Substitutions in an antibody Fv against an ArsR-type protein

The target is an HTH arsR-type domain-containing protein from Sphingomonadaceae.

Target sequence: MNALQVMSALAQTSRFEAFRVLVDALPEGMASSDIAAAIDTTPNTMSAHLAILERAGLVSSEKIGRSVIYRAETSTAEGLSEFLAHACQRGRTARKRHPAA

Starting Fv, numbered sequentially along each chain: VH: DVQLQESGPSLVKPSQTLSLTCSVTGDSMTYGAFSWIRKFPGNRLEYMGYVSYKGRGYYNPSLKSRISITRDTSKNQYYLDLNSVTTEDTATYYCANLVLSYWGQGTLVTVSA VL: DIVLTQSPATLSVTPGNSVSLSCRASQSDDEGLHWYQQKSHESPRLLIKFDSELASGIPSRFSGSGSGTDFTLSINSVETEDFGMYFCQQQPDYLYTFGGGTKLEIK

A model of the two together, with the target as the first chain:
């Protein structure tokens, strides 16, 4: 998991909202046009955002018949949370072993 | 695990505004887009419109001049206002999520003098 | 605007027999067609999504097929619990729309 890529993918309002919409739509997922409708944008713009989220591992896609259905990959977001928690814990552990002078 | 429930008056007089509330409970659906649908006494369904994640309403053109769909995300409630009702607006009104996979129980509204 | 036309308006069937319900779109779109069931005094329930995928918890006697503008919902060996209204649904041009419905009733 590339933490900077995941953070960068979520650091835009529409992409963050799209990810939240897709979490709420689990396990079924949503077509890109439905996601676009939910967050006031166009299918073309939404497809570009979904490509960025997919490259970061935050969403996946599946072709069902003629439709492409996107689903949130919550494990990626959970991995970012664990990464950040671990980074913070290392700082606290280092301070604990060498008491602040 | 998501539950939607409609509430509001069951009887409205012609020319008044019909106002309904959709209360959403269950897992964290505090940030969503929700639709209103009605079923006429002939079993015909009509999609009325939705409110987006950003609070913008989108409406069926046949209702556009009379309808408003809004929300209060702090209460997780979604509202339908339909102005200037007539007896032809008598229907069972449903709220649902945007993609229509979760539906409320419905509430019958009769428009009668 | 896409108009969804369902036929027949009413279909009478003896339990145990199989039926097919038709939905025709006035033009093709990209999004797939969905089917809903509504029994008396109940809310609509999603049956089929994206032309042919069964929704969660739906019995395998239900199936969907079709493409382009012509779509079919099939019920193999109708059970008494299946009587009620059936609607097709699409999202043409970001406006969700329903067909006029088919009433499935006991013969």
């Amino acid at each position: 998991m590339n933490a900077l890529q995941v953070m960068s993918a979520l650091a835009q309002t529409s992409r963050f909202e799209a990810f939240r919409v897709l979490v709420d739509a689990l396990p079924e997922g949503m077509a890109s046009s439905d996601i676009a409708a939910a967050i006031d944008t166009t299918p073309n713009t939404m497809s570009a955002h979904l490509a960025i989220l997919e490259r970061a591992g935050l969403v996946s896609s599946e072709k069902i018949g003629r439709s492409v259905i996107y689903r949130a990959e919550t494990s990626t977001a959970e991995g970012l949370s664990e990464f950040l928690a671990h980074a913070c814990q290392r700082g606290r552990t280092a301070r604990k072993r060498h008491p602040a002078a | 695990d998501v539950q939607l429930q409609e509430s509001g008056p069951s009887l409205v007089k012609p020319s008044q505004t019909l106002s309904l509330t959709c209360s959403v409970t269950g897992d964290s659906m505090t940030y969503g887009a929700f639709s209103w649908i009605r079923k006429f006494p002939g079993n015909r369904l009509e999609y009325m419109g939705y409110v987006s994640y950003k609070g913008r309403g989108y409406y069926n053109p046949s209702l556009k001049s009379r309808i408003s769909i809004t929300r209060d995300t702090s209460k997780n409630q979604y509202y339908l206002d339909l102005n200037s009702v007539t007896t032809e607006d008598t229907a069972t009104y449903y709220c649902a999520n945007l993609v229509l996979s979760y539906w409320g129980q419905g509430t019958l509204v009769t428009v009668s003098a | 605007d896409i108009v969804l036309t369902q036929s027949p308006a009413t279909l009478s069937v003896t339990p145990g027999n199989s039926v097919s319900l038709s939905c025709r779109a006035s033009q093709s779109d990209d999004e797939g067609l969905h089917w809903y069931q509504q029994k008396s005094h109940e809310s609509p329930r999603l049956l089929i999504k994206f032309d042919s995928e069964l929704a969660s918890g739906i019995p395998s006697r239900f199936s969907g097929s079709g493409s382009g503008t012509d779509f079919t919902l099939s019920i193999n060996s109708v059970e008494t619990e299946d009587f009620g209204m059936y609607f097709c649904q699409q999202q043409p041009d970001y406006l969700y729309t329903f067909g006029g419905g088919t009433k499935l009733e006991i013969k």

All structures and binding effects described here come from computation, and none has been measured.

The first candidate is heavy S52N + heavy Y53F + light G32S. Heavy S52 hydrogen-bonds to target D40, heavy Y53 rests against target V21 and I39, and light G32 grazes target R66 and S67. The candidate ranks far worse than the starting design, which remains the reference, the best design so far. It cannot be placed reliably on the target, so contacts do not explain the loss.

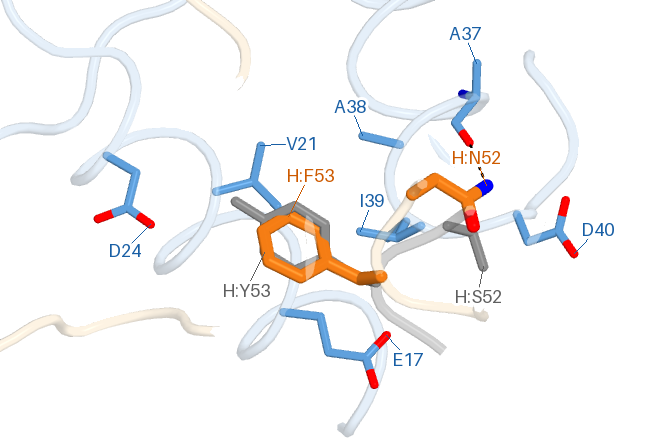
Heavy S52N and Y53F near target V21, I39 and D40, with old side chains gray, new ones orange and target residues blue. Throughout, dashed lines are the polar contacts of just the one model drawn; the text follows the consensus of the predictions, so the two can differ.

Heavy Y31F + heavy Y53F + light G32S repeats two of those substitutions and also removes the hydroxyl from heavy Y31, which lies against target R20. Binding is predicted to weaken greatly, and the binding mode is again uncertain. The shared substitutions are suspects, but neither is tested alone.

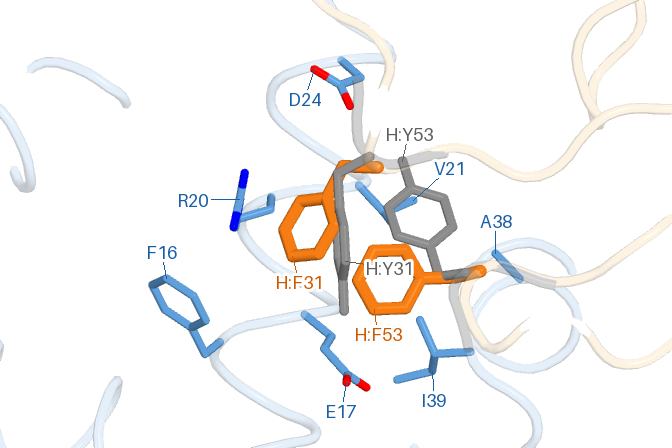
Heavy Y31F and Y53F beside target R20, V21 and I39.

Heavy Y50M + light E31Y replaces a tyrosine hydrogen-bonded to the backbone of target A37 and a glutamate bonded to target S33. It is predicted to destabilize the complex severely. No dependable structure emerges, although methionine's lack of a hydroxyl for the A37 bond could contribute.

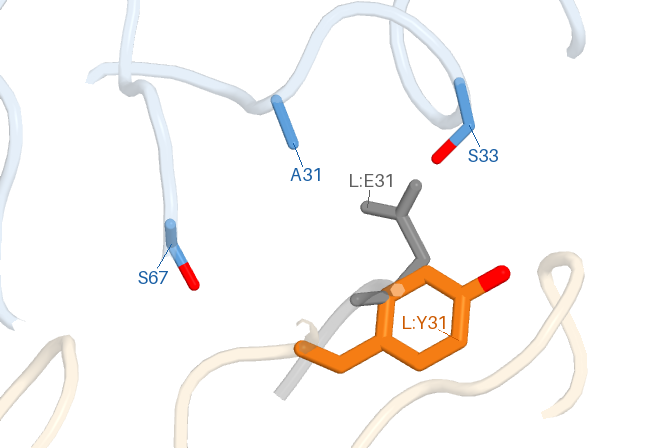
Light E31Y with target A31, S33 and S67.

Light Q91R changes a glutamine that hydrogen-bonds to target D34. This candidate is predicted to bind more tightly and becomes the reference. The arginine lies against D34 and forms a salt bridge with it. Because the substitution comes alone, the gain belongs to it, probably because a positive side chain complements the carboxylate better than a neutral amide does.

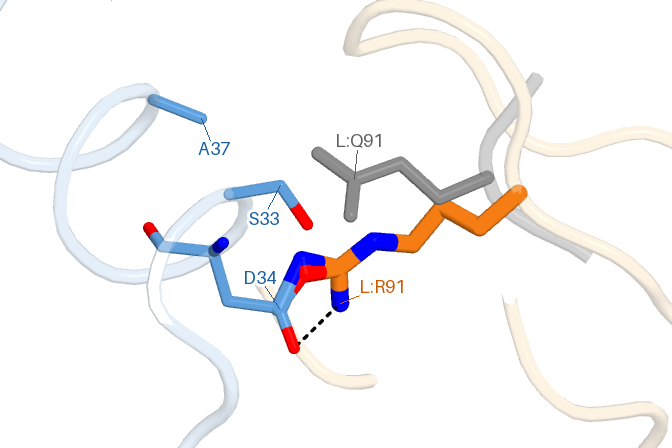
Light Q91R beside target S33, D34 and A37.

Next comes heavy K54R + heavy R56K + light G32S. Heavy K54 makes a salt bridge with target E17, both heavy residues touch target D40, and light G32 skims target R66 and S67. The combination ranks better, and all three substitutions are carried forward. Heavy R54 keeps the salt bridge and adds hydrogen bonds to target S14 and the backbone of target I39, while heavy K56 stays against D40. Light S32 bonds to target S67, and heavy T30 to target D24. Arginine's broad guanidinium group can serve several partners at once, which may help, though the credit cannot be divided. Light G32S evidently does not always spoil a design.

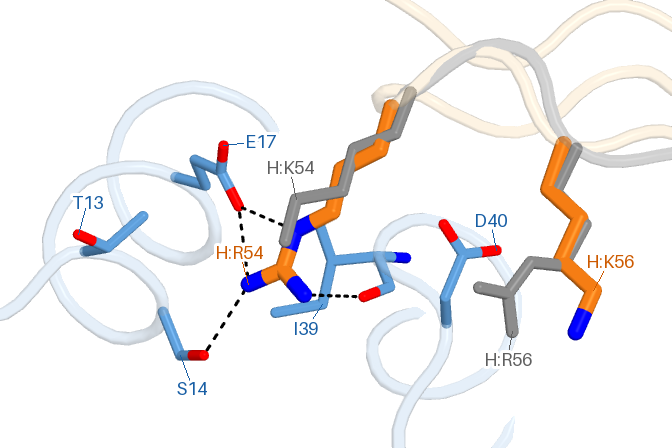
Heavy K54R and R56K with target S14, E17, I39 and D40.

In heavy V99H + light E53M, the outgoing valine touches target D34 and the glutamate touches target I64. The pair is predicted to weaken binding and is dropped. Light M53 still meets I64, but heavy H99 contacts target M30 instead of D34, and heavy T30 no longer rests on target D24. The larger, more polar histidine may shift the heavy loops unfavorably.

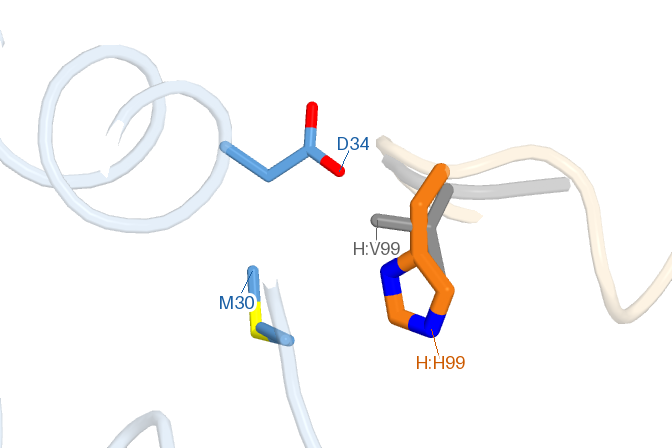
Heavy V99H near target M30 and D34.

Heavy Y53F + heavy Y58F + light S32G removes hydroxyls from residues that hydrogen-bond to target R20, D40 and S67, respectively. It ranks far worse than the reference. Those bonds disappear, as do the bonds from heavy Y50 to target A37 and from heavy S52 to D40, although both phenylalanines still touch the target. A broad loosening of the polar network is a plausible cause.

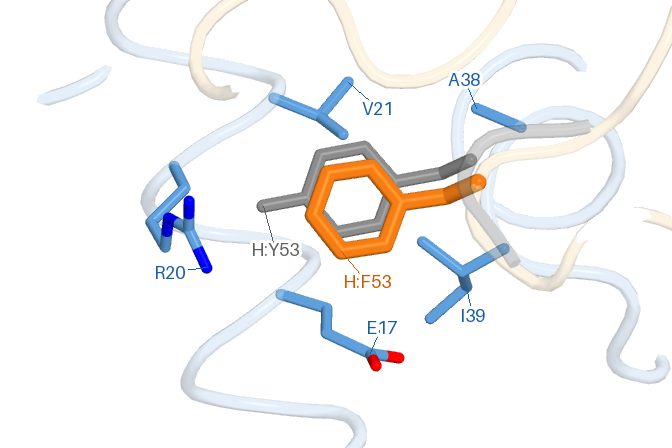
Heavy Y53F among target E17, R20, V21 and I39.

Heavy Y50L + light Y96F alters the heavy tyrosine bonded to the backbone of target A37 and a light tyrosine that now has no consistent partner. The candidate is predicted to bind much more weakly, and its placement is unresolved. Both replacements of heavy Y50 accompany large losses, suggesting that its ring and hydroxyl matter, though each comes with another substitution.

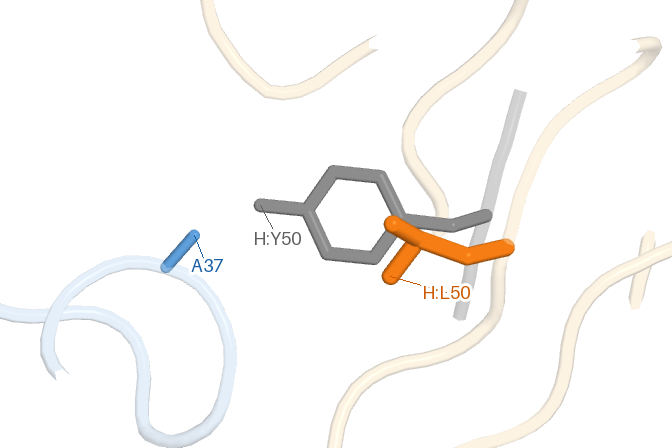
Heavy Y50L next to target A37.

In heavy S52G + light E31K, the original serine hydrogen-bonds to target D40 and the glutamate has a backbone hydrogen bond with target R66. The result ranks worse. Heavy G52 only brushes target A38, light K31 finds no lasting contact, and light F50 leaves target S67. Losing polar anchors on both chains probably accounts for the decline.

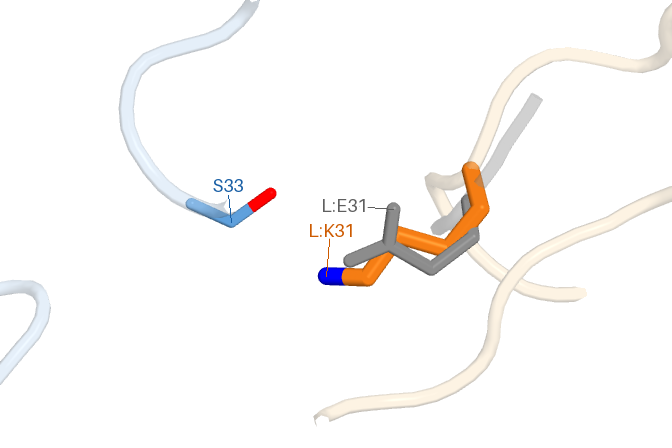
Light E31K with target S33.

Heavy R54S + light K49Q exchanges the arginine engaging target S14, E17, I39 and D40, along with a framework lysine that just reaches target E28. Predicted binding weakens sharply. Heavy S54 bonds to D40, light Q49 rests on E28, and light E53 gains a salt bridge to target R71. These additions apparently cannot make up for the arginine's charge and reach.

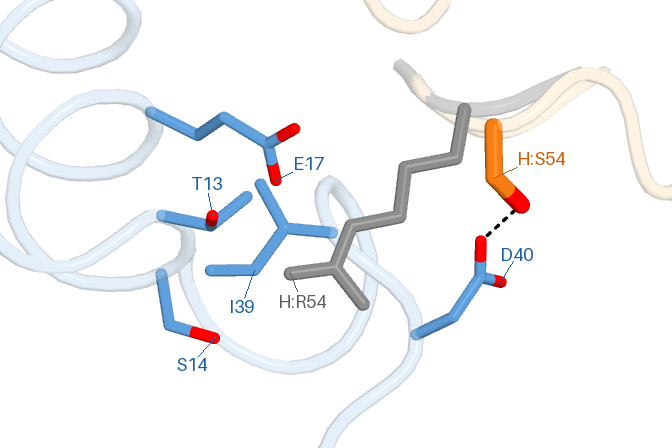
Heavy R54S near target S14, E17, I39 and D40.

Heavy S52G + light S32D + light Y94L changes the serines bonded to target D40 and S67 and a tyrosine lying against target A37. This is predicted to destabilize the complex greatly. With no trustworthy arrangement to inspect, the cause stays open, although glycine cannot supply serine's side-chain bond to D40.

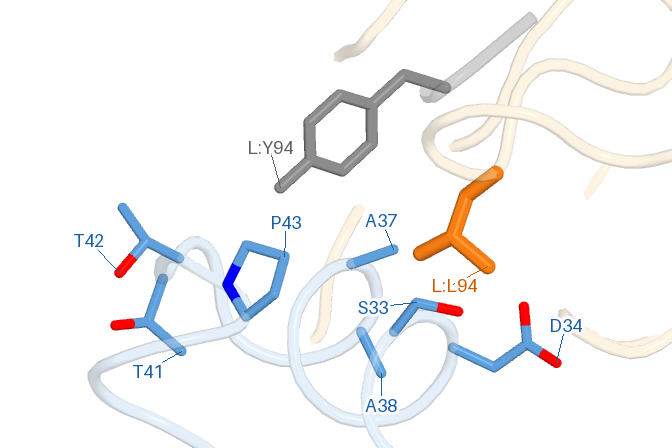
Light Y94L, laid onto the reference's pose, near target D34, A37 and P43.

Heavy R54G + heavy L98S shortens the arginine paired with target E17 and a leucine covering target A37 and A38. The candidate ranks far worse and has no well-defined position on the target. Giving up a salt bridge and a nonpolar contact together is a reasonable explanation, though it rests on chemistry alone.

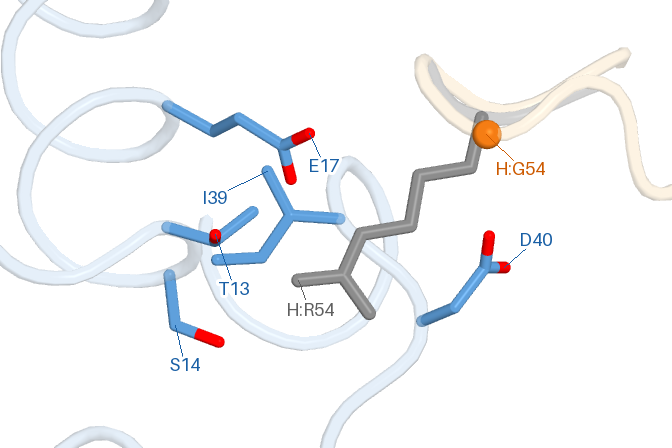
Heavy R54G beside target S14, E17, I39 and D40.

Heavy L98F + light E53L changes that same leucine on target A37 and A38, plus the glutamate against target I64. The pair is predicted to strengthen binding and gives the new reference. Heavy F98 keeps both alanines and extends to target M30 and D34, while light L53 stays on I64. Light L46, K49 and S56 now engage target E28, although heavy T30 and A33 lose their contacts with target D24 and A38. The ring probably covers this surface more fully, and leucine may suit the nonpolar I64, but their contributions are not separated.

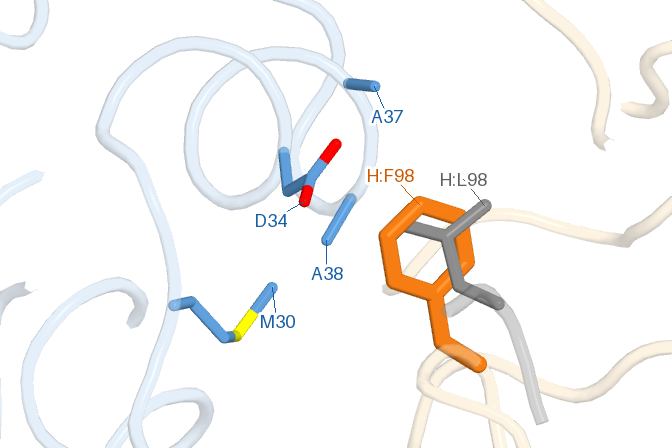
Heavy L98F with target M30, D34, A37 and A38.

Another candidate is heavy Y53F + light S32A + light A55Y. Heavy Y53 now hydrogen-bonds to target D24 and touches target E17, R20, V21 and I39. Light S32 bonds to target S67, and light A55 scarcely meets target E28. The candidate ranks worse. The D24 and S67 bonds vanish, and light Y55 settles against E28 as light L46 leaves it. The missing serine bond or crowding around E28 may contribute.

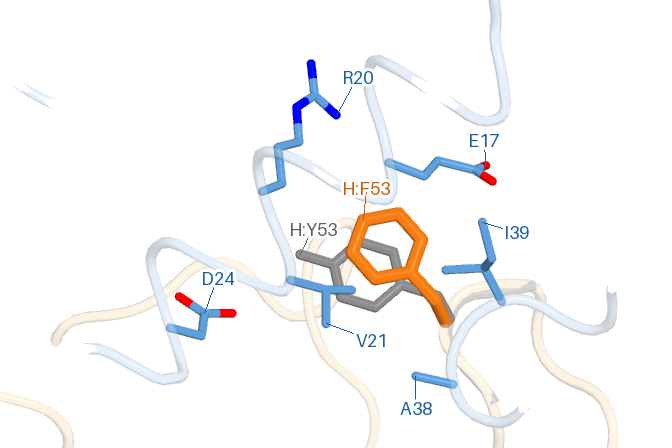
Heavy Y53F near target R20, V21, D24 and I39.

Heavy Y53V + light L33V replaces the same tyrosine, whose backbone also bonds to that of target A38, and a leucine with no persistent target contact. The candidate is predicted to bind more tightly, and both substitutions are kept. Heavy V53 retains the backbone bond and touches target E17, A38 and I39, while heavy A33 regains A38. Light V33 still lacks a stable partner, though it could act indirectly. Since valine also has no hydroxyl, losing that group cannot by itself explain the Y53F results. A compact side chain may simply let the loop seat better.

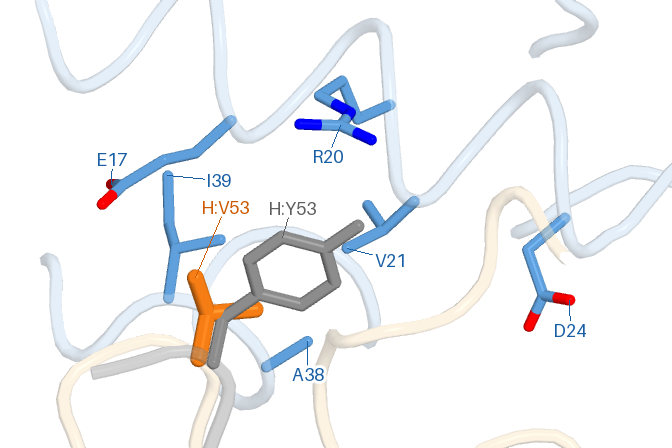
Heavy Y53V among target E17, D24, A38 and I39.

This design is the best overall. It carries heavy Y53V + K54R + R56K + L98F and light G32S + L33V + E53L + Q91R, ranks far better than the start, and has a confidently predicted interface.

Final Fv: VH: DVQLQESGPSLVKPSQTLSLTCSVTGDSMTYGAFSWIRKFPGNRLEYMGYVSVRGKGYYNPSLKSRISITRDTSKNQYYLDLNSVTTEDTATYYCANFVLSYWGQGTLVTVSA VL: DIVLTQSPATLSVTPGNSVSLSCRASQSDDESVHWYQQKSHESPRLLIKFDSLLASGIPSRFSGSGSGTDFTLSINSVETEDFGMYFCQQRPDYLYTFGGGTKLEIK

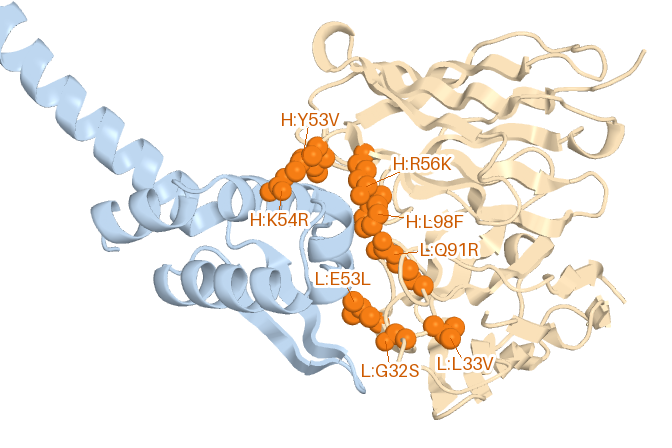
The final complex, with the target pale blue, the binder pale orange and side chains that differ from the start as orange spheres.

Against this target, the predictions favor arginines facing acidic residues: light R91 at target D34, the only gain tested alone, and heavy R54 at target E17. They favor nonpolar cover around target A38, with an aromatic ring at heavy 98 reaching target M30 and a compact valine at heavy 53 preserving the backbone bond. Hydroxyls appear useful at heavy Y50 for the backbone of target A37, at heavy S52 and Y58 for target D40, and at light S32 for target S67. Leucine at light 53 fits beside target E28 and I64. The predictions argue against shortening heavy R54, removing those hydroxyls, or placing phenylalanine at heavy 53, serine at heavy 98 or histidine at heavy 99, although each of these cautions comes from substitutions made in combination.